Minibinder substitutions against exodeoxyribonuclease III

The target was exodeoxyribonuclease III from Ovalentaria, possibly a single domain of it.

Target sequence: MFKFNIVTWNVHGIRSQTKRVKIMDYVSKLKADILLLQETHLLQSEEKSLSDSNYSIIFSSCYNSRQRGVSILVHKRVPFTLNSTLRFLFHQ

Starting binder sequence: MEYTEEEQELFLELLQVIQKLIKRAERELSPGSKKNYDFEFSSNGRKIKVRMEIRVVEVPDENDKVIVLRVTDISDEEEEKEEEEQ

All structures and binding effects described here were computed, and none was measured.

1. The first mutant carried Glu62Ile, in a binder loop where the glutamate formed a salt bridge with target Lys19. Predicted binding was about the same, so the starting design remained the reference. Ile62 lay against target Trp9 and Ile23, and this nonpolar contact may have made up for the lost charge pair.

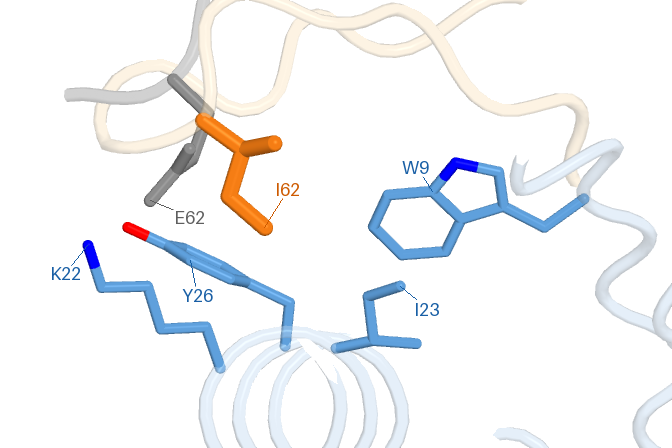
Glu62Ile near target Trp9, Lys22, Ile23 and Tyr26, with the old binder overlaid on the new pose, the old side chain in gray, the new one in orange and target residues in blue. Throughout, dashed lines are the polar contacts of just the one model drawn; a bond that most other predictions lack is treated as absent in the text.

2. Asp61Glu+Val66Met changed a loop residue that grazed target Lys22 and a residue in the binder's third strand that rested on target Trp9. The mutant was predicted to bind more weakly and was set aside. Glu61 formed a salt bridge with Lys22, and Met66 reached target Val7, Trp9, Tyr26 and Leu30, so the new contacts did not explain the loss. A flexible methionine may suit a strand less well than a β-branched valine, but neither substitution was tested alone.

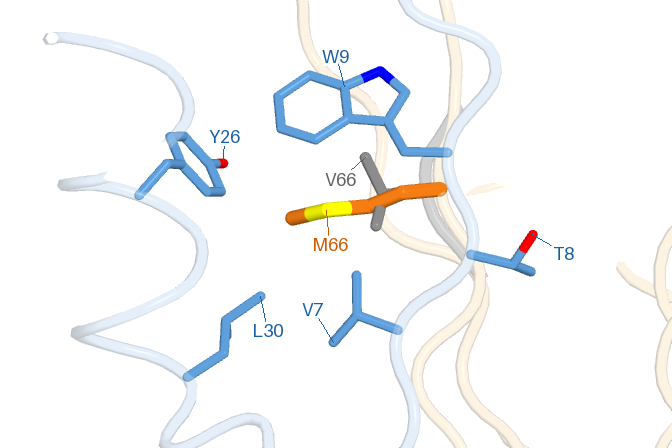
Val66Met with target Val7, Thr8, Trp9, Tyr26 and Leu30.

3. Ile67Ala shortened a third-strand residue that met target Thr8 through both its side chain and a backbone hydrogen bond. Predicted affinity was lower, and the reference was kept. Ala67 retained the hydrogen bond but lost the side-chain contact. Elsewhere, binder Phe11 left target Phe2, and the salt bridge from binder Glu62 to target Lys19 disappeared. Isoleucine probably helped by covering Thr8 and by favoring an extended backbone, both of which alanine does poorly.

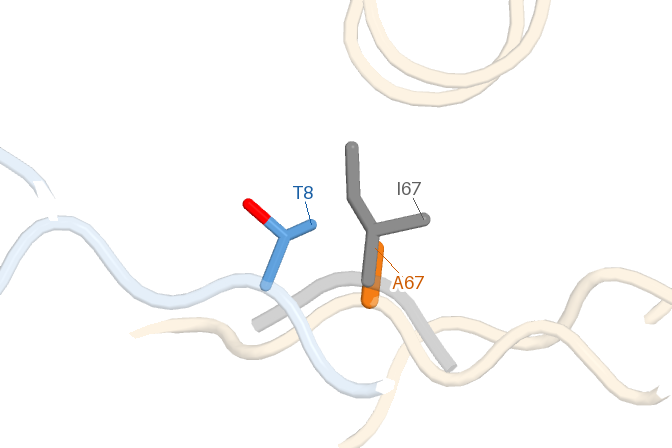
Ile67Ala beside target Thr8.

4. Leu14Met+Gln19Met altered the binder's first helix, where Leu14 touched target Phe4 and Gln19 had no stable partner. The pair left predicted affinity essentially unchanged and was not carried forward. Met14 still touched Phe4, as might be expected of a similarly sized nonpolar residue. Met19 reached target Leu36, with no evident net benefit.

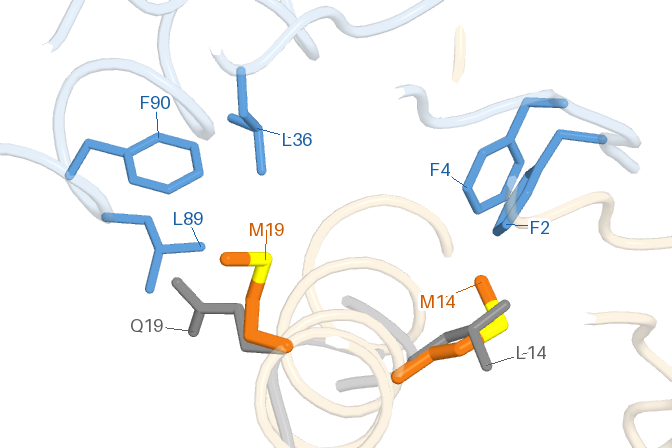
Leu14Met+Gln19Met with target Phe2, Phe4, Leu36, Leu89 and Phe90.

5. In Leu15Arg+Arg55Thr, the replaced leucine lay in the first helix against target Leu89, and the arginine, in the second strand, only brushed target Leu30. The mutant was predicted to bind about as tightly as the reference, which stayed in place. Arg15 hydrogen-bonded to the Leu89 backbone, while Thr55 made no lasting contact. Binder Phe11 gained target Thr85 and Leu89 but lost Phe2 and Phe4, and binder Tyr3 also lost Phe2. The helix seemed to have traded one set of contacts for a comparable one.

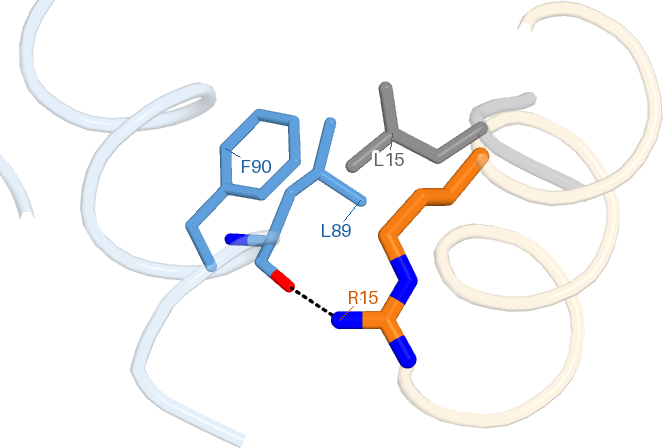
Leu15Arg near target Leu89 and Phe90, with the old binder overlaid on the new pose.

6. Tyr3Leu removed an aromatic ring from the binder's N-terminal loop, where it sat against target Phe2, Pro79 and Leu82. Predicted binding hardly moved, and the substitution was not adopted. Leu3 made only glancing contact with target Thr81 and Leu82, suggesting that the tyrosine's packing contributed little in this design.

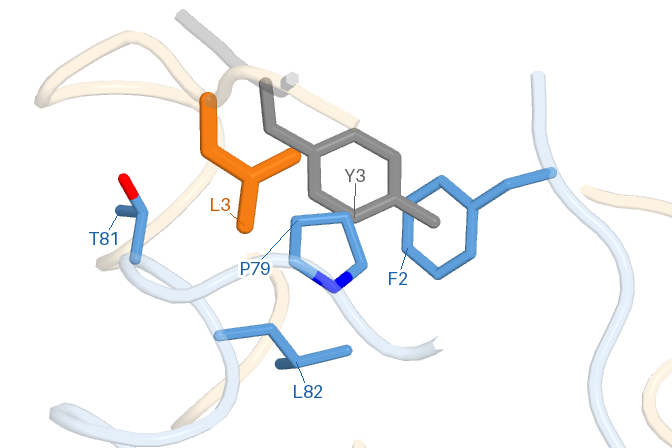
Tyr3Leu among target Phe2, Pro79, Thr81 and Leu82.

7. Tyr3Phe+Gln19Glu took the hydroxyl off the same ring, next to target Phe2, Pro79 and Leu82, and put a charge on a helix position without a regular partner. This was expected neither to enhance nor to reduce affinity, so the reference stood. Phe3 kept the tyrosine's contacts, and Glu19 stayed unengaged. Both substitutions preserve shape, which probably accounted for the similar result.

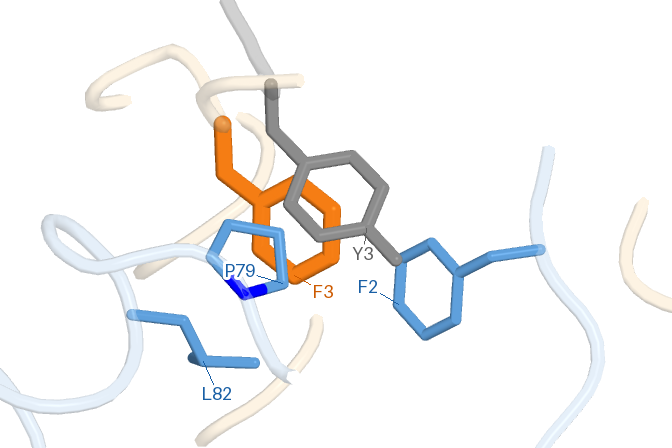
Tyr3Phe with target Phe2, Pro79 and Leu82.

8. Val66Arg+Val68Ala replaced third-strand valines, the former in contact with target Trp9 and the latter with target Val7 and Leu30. Predicted binding was much weaker, and the mutant was dropped. No reliable bound arrangement emerged, so its contacts could not be read. A long, charged side chain and a very short one would plausibly both fit this nonpolar patch poorly, though their separate effects were unknown.

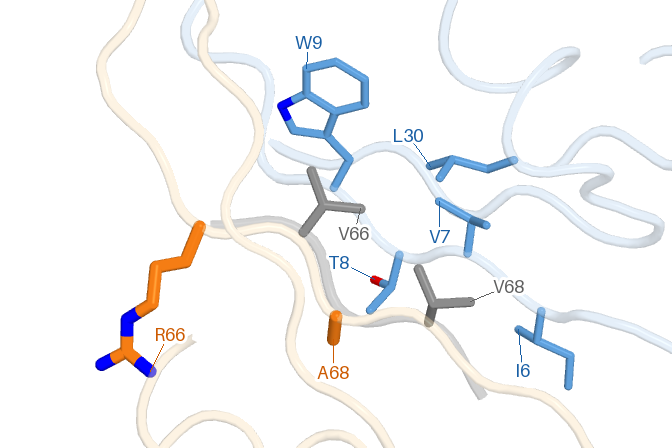
Val66Arg+Val68Ala overlaid on the earlier design's pose, with target Ile6, Val7, Thr8, Trp9 and Leu30.

9. Ile18Glu+Ile67Val changed a first-helix residue lying against target Phe4 and Ile6, together with the strand residue paired with target Thr8. The combination was expected to reduce affinity and was not kept. Val67 preserved both the backbone hydrogen bond and the packing with Thr8, whereas Glu18 touched Ile6 but no longer Phe4. A carboxylate in nonpolar surroundings was the likelier cause, although the smaller side chain at 67 could have contributed.

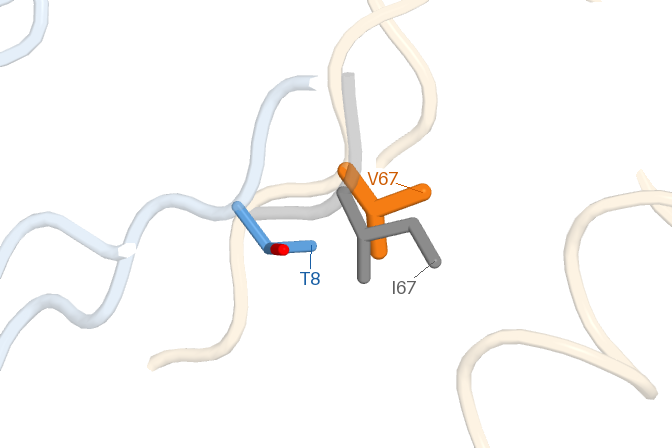
Ile67Val beside target Thr8.

10. Glu62Asp shortened the acidic loop residue that paired with target Lys19. Predicted affinity was about level with that of the reference, which was retained. Asp62 held no consistent contact with the target, and the binder's pose shifted. Together with mutant 1, this suggested that the salt bridge was dispensable, as is common for charge pairs exposed to water.

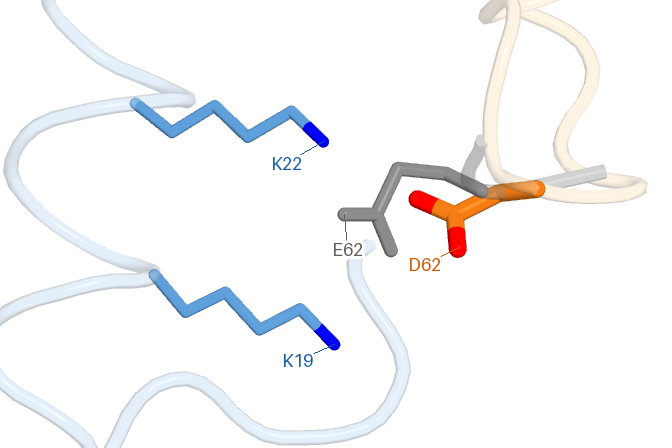
Glu62Asp near target Lys19 and Lys22.

11. Asp76Ile made a third-strand position nonpolar where the aspartate had no persistent contact with the target. The substitution made no clear difference to predicted binding and was left out. Ile76 found no partner either, so the position probably lay beyond the useful part of the interface.

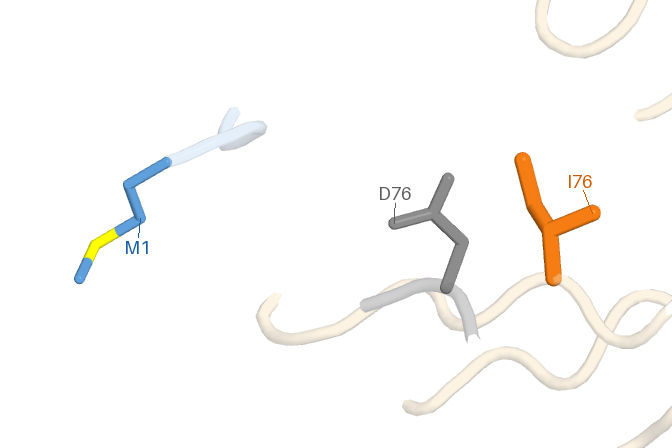
Asp76Ile with target Met1.

12. Phe11Arg+Arg70His replaced a first-helix ring touching target Phe2, Phe4, Leu82 and Leu86, and a third-strand arginine lying against target Asn5. The reference stayed, since the mutant was predicted to bind about equally well. Arg11 touched only target Thr85, and binder Tyr3 lost target Phe2. His70 kept the contact with Asn5 and added a hydrogen bond to it. That bond may have offset the lost packing, or the large ring at 11 may have been worth less than its contacts implied.

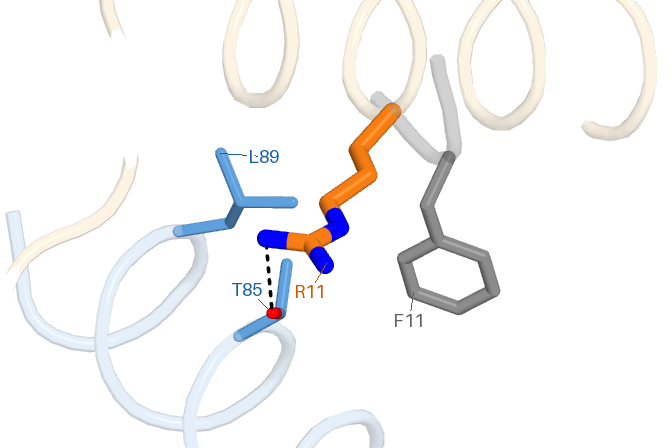
Phe11Arg near target Thr85 and Leu89, with the old binder overlaid on the new pose.

13. Leu69Lys changed a residue in the middle of the third strand whose backbone hydrogen-bonded to that of target Ile6. The mutant was predicted to bind much more weakly and was discarded. It could not be placed on the target with any confidence. Lysine can make the same backbone bond, so the cause probably lay in the side chain. Strand residues alternate in direction, putting 69 on the same face as binder Ile67 and Val71, where a charge might disturb the binder's own core or the interface.

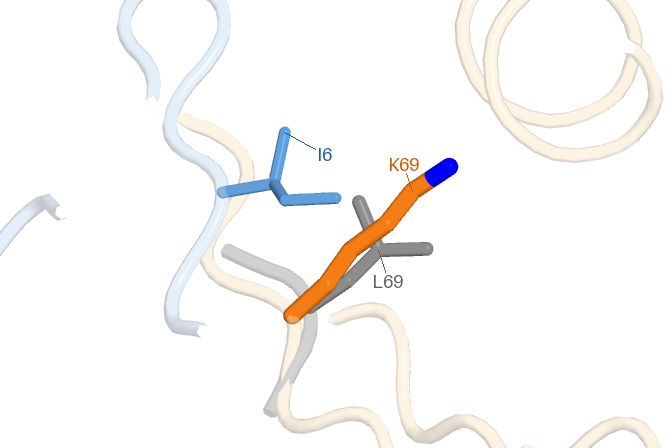
Leu69Lys beside target Ile6.

14. Tyr3Phe+Asp73Gln combined removal of the hydroxyl near target Phe2, Pro79 and Leu82 with replacement of a third-strand aspartate that had no steady partner. Predicted binding was much stronger, and this mutant became the reference. Gln73 lay against target Met1 and Phe2, hydrogen-bonded to their backbones, and paired its own backbone with that of Phe2. Phe3 moved to target Thr81, Leu82 and Thr85. Binder Leu14 gained Phe2, binder Phe11 exchanged Phe2 for Thr85, and the salt bridge from binder Glu62 was lost. The longer strand pairing was a plausible source of the gain, especially as Tyr3Phe had brought no benefit in mutant 7. However, Asp73Gln was never tested alone, and the two may have worked together.

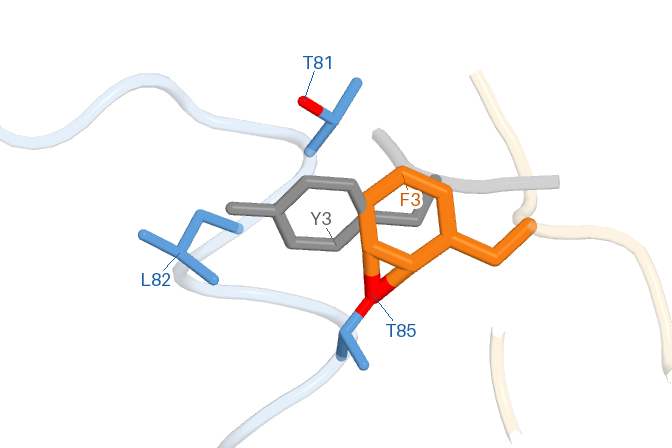
Tyr3Phe near target Thr81, Leu82 and Thr85, with the old binder overlaid on the new pose.

15. Phe11Val reduced the size of a first-helix residue that, in the new reference, touched target Leu82 and Thr85. Predicted affinity was higher, and the mutant took over as the reference with all three substitutions. Val11 nestled against target Phe2, Phe4 and Leu82. Binder Phe3 gained target Phe2 and Pro79, and binder Glu7 also reached Phe2. The smaller side chain probably let the helix settle more snugly, consistent with the ring being dispensable in mutant 12. The gain came although binder Pro60 left target Tyr26 and the Gln73 side chain lost its hydrogen bonds to the target backbone.

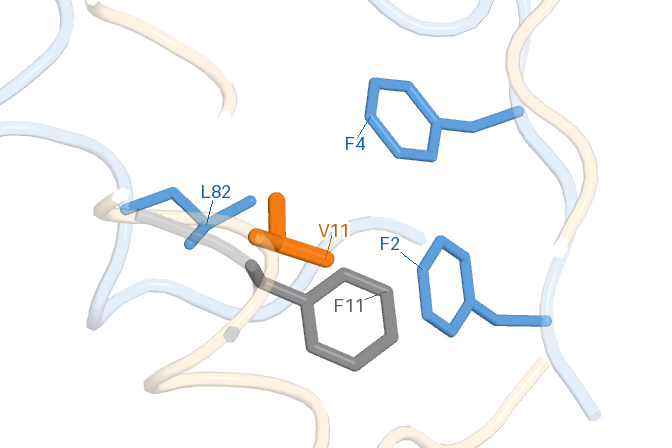
Phe11Val with target Phe2, Phe4 and Leu82, the old binder overlaid on the new pose.

16. Leu15Ile+Thr72Val changed a helix leucine now resting on target Thr85 and Leu86, and a third-strand threonine in contact with target Lys3. The mutant was predicted to bind more weakly, so mutant 15 remained the reference. The pose shifted, with Ile15 meeting target Ile34 and Leu36 and Val72 only skimming Lys3. Binder Leu69 gained packing with target Ile6, but binder Phe3 and Gln8 lost target Pro79, and Gln8 lost its hydrogen bond to target Thr81. Position 15 had tolerated arginine in mutant 5, so isoleucine's branching close to the helix backbone may have been the difficulty. Loss of the threonine hydroxyl could equally have mattered.

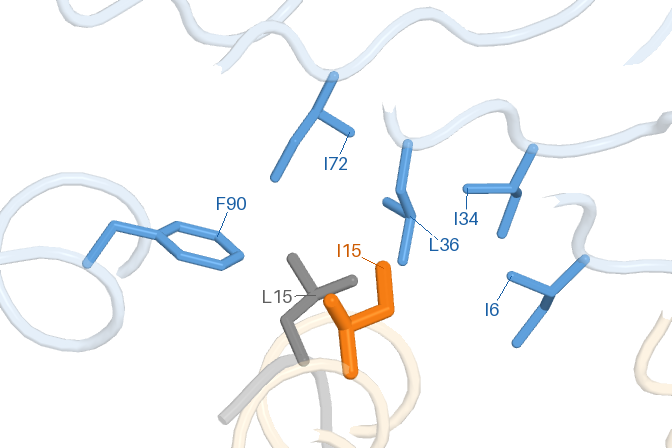
Leu15Ile with target Ile6, Ile34, Leu36, Ile72 and Phe90, the old binder overlaid on the new pose.

The best design overall was mutant 15, which carried Tyr3Phe+Phe11Val+Asp73Gln. It was predicted to bind much more tightly than the starting design, and its interface was modelled with confidence.

Final binder sequence: MEFTEEEQELVLELLQVIQKLIKRAERELSPGSKKNYDFEFSSNGRKIKVRMEIRVVEVPDENDKVIVLRVTQISDEEEEKEEEEQ

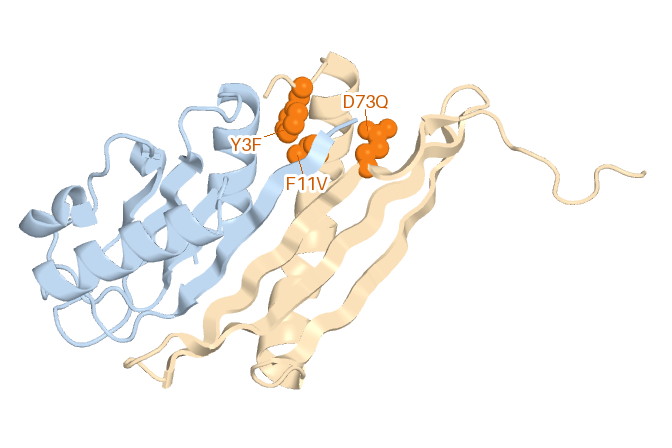
The final complex, with the target in pale blue, the binder in pale orange and the side chains that differ from the starting design as orange spheres.

The predictions favored a binder that paired a strand with the target's N-terminal strand. Binder Ile67, Leu69, Val71 and Gln73 made backbone hydrogen bonds with target Thr8, Ile6, Phe4 and Phe2, respectively. The preferred strand was nonpolar through its middle, with valines at 66 and 68 against target Trp9 and Val7, isoleucine at 67 and leucine at 69. Toward its end, the best design had threonine at 72 and neutral glutamine in place of aspartate at 73.

Alongside the strand, the predictions favored nonpolar side chains over target Phe2, Phe4, Ile6 and the helical surface around Leu82 to Leu86. The best arrangement had phenylalanine at binder position 3, a compact valine at 11, leucine at 15 and isoleucine at 18. Positions 62 and 76 tolerated the substitutions tried, and salt bridges to the target's lysines showed no clear predicted benefit.

The clearest things to avoid were lysine at binder position 69 and alanine at 67. Arginine or methionine at 66, alanine at 68, glutamate at 18, isoleucine at 15 and valine at 72 also appeared in mutants with weaker predicted binding, but only alongside a second substitution, so the case against each was less certain.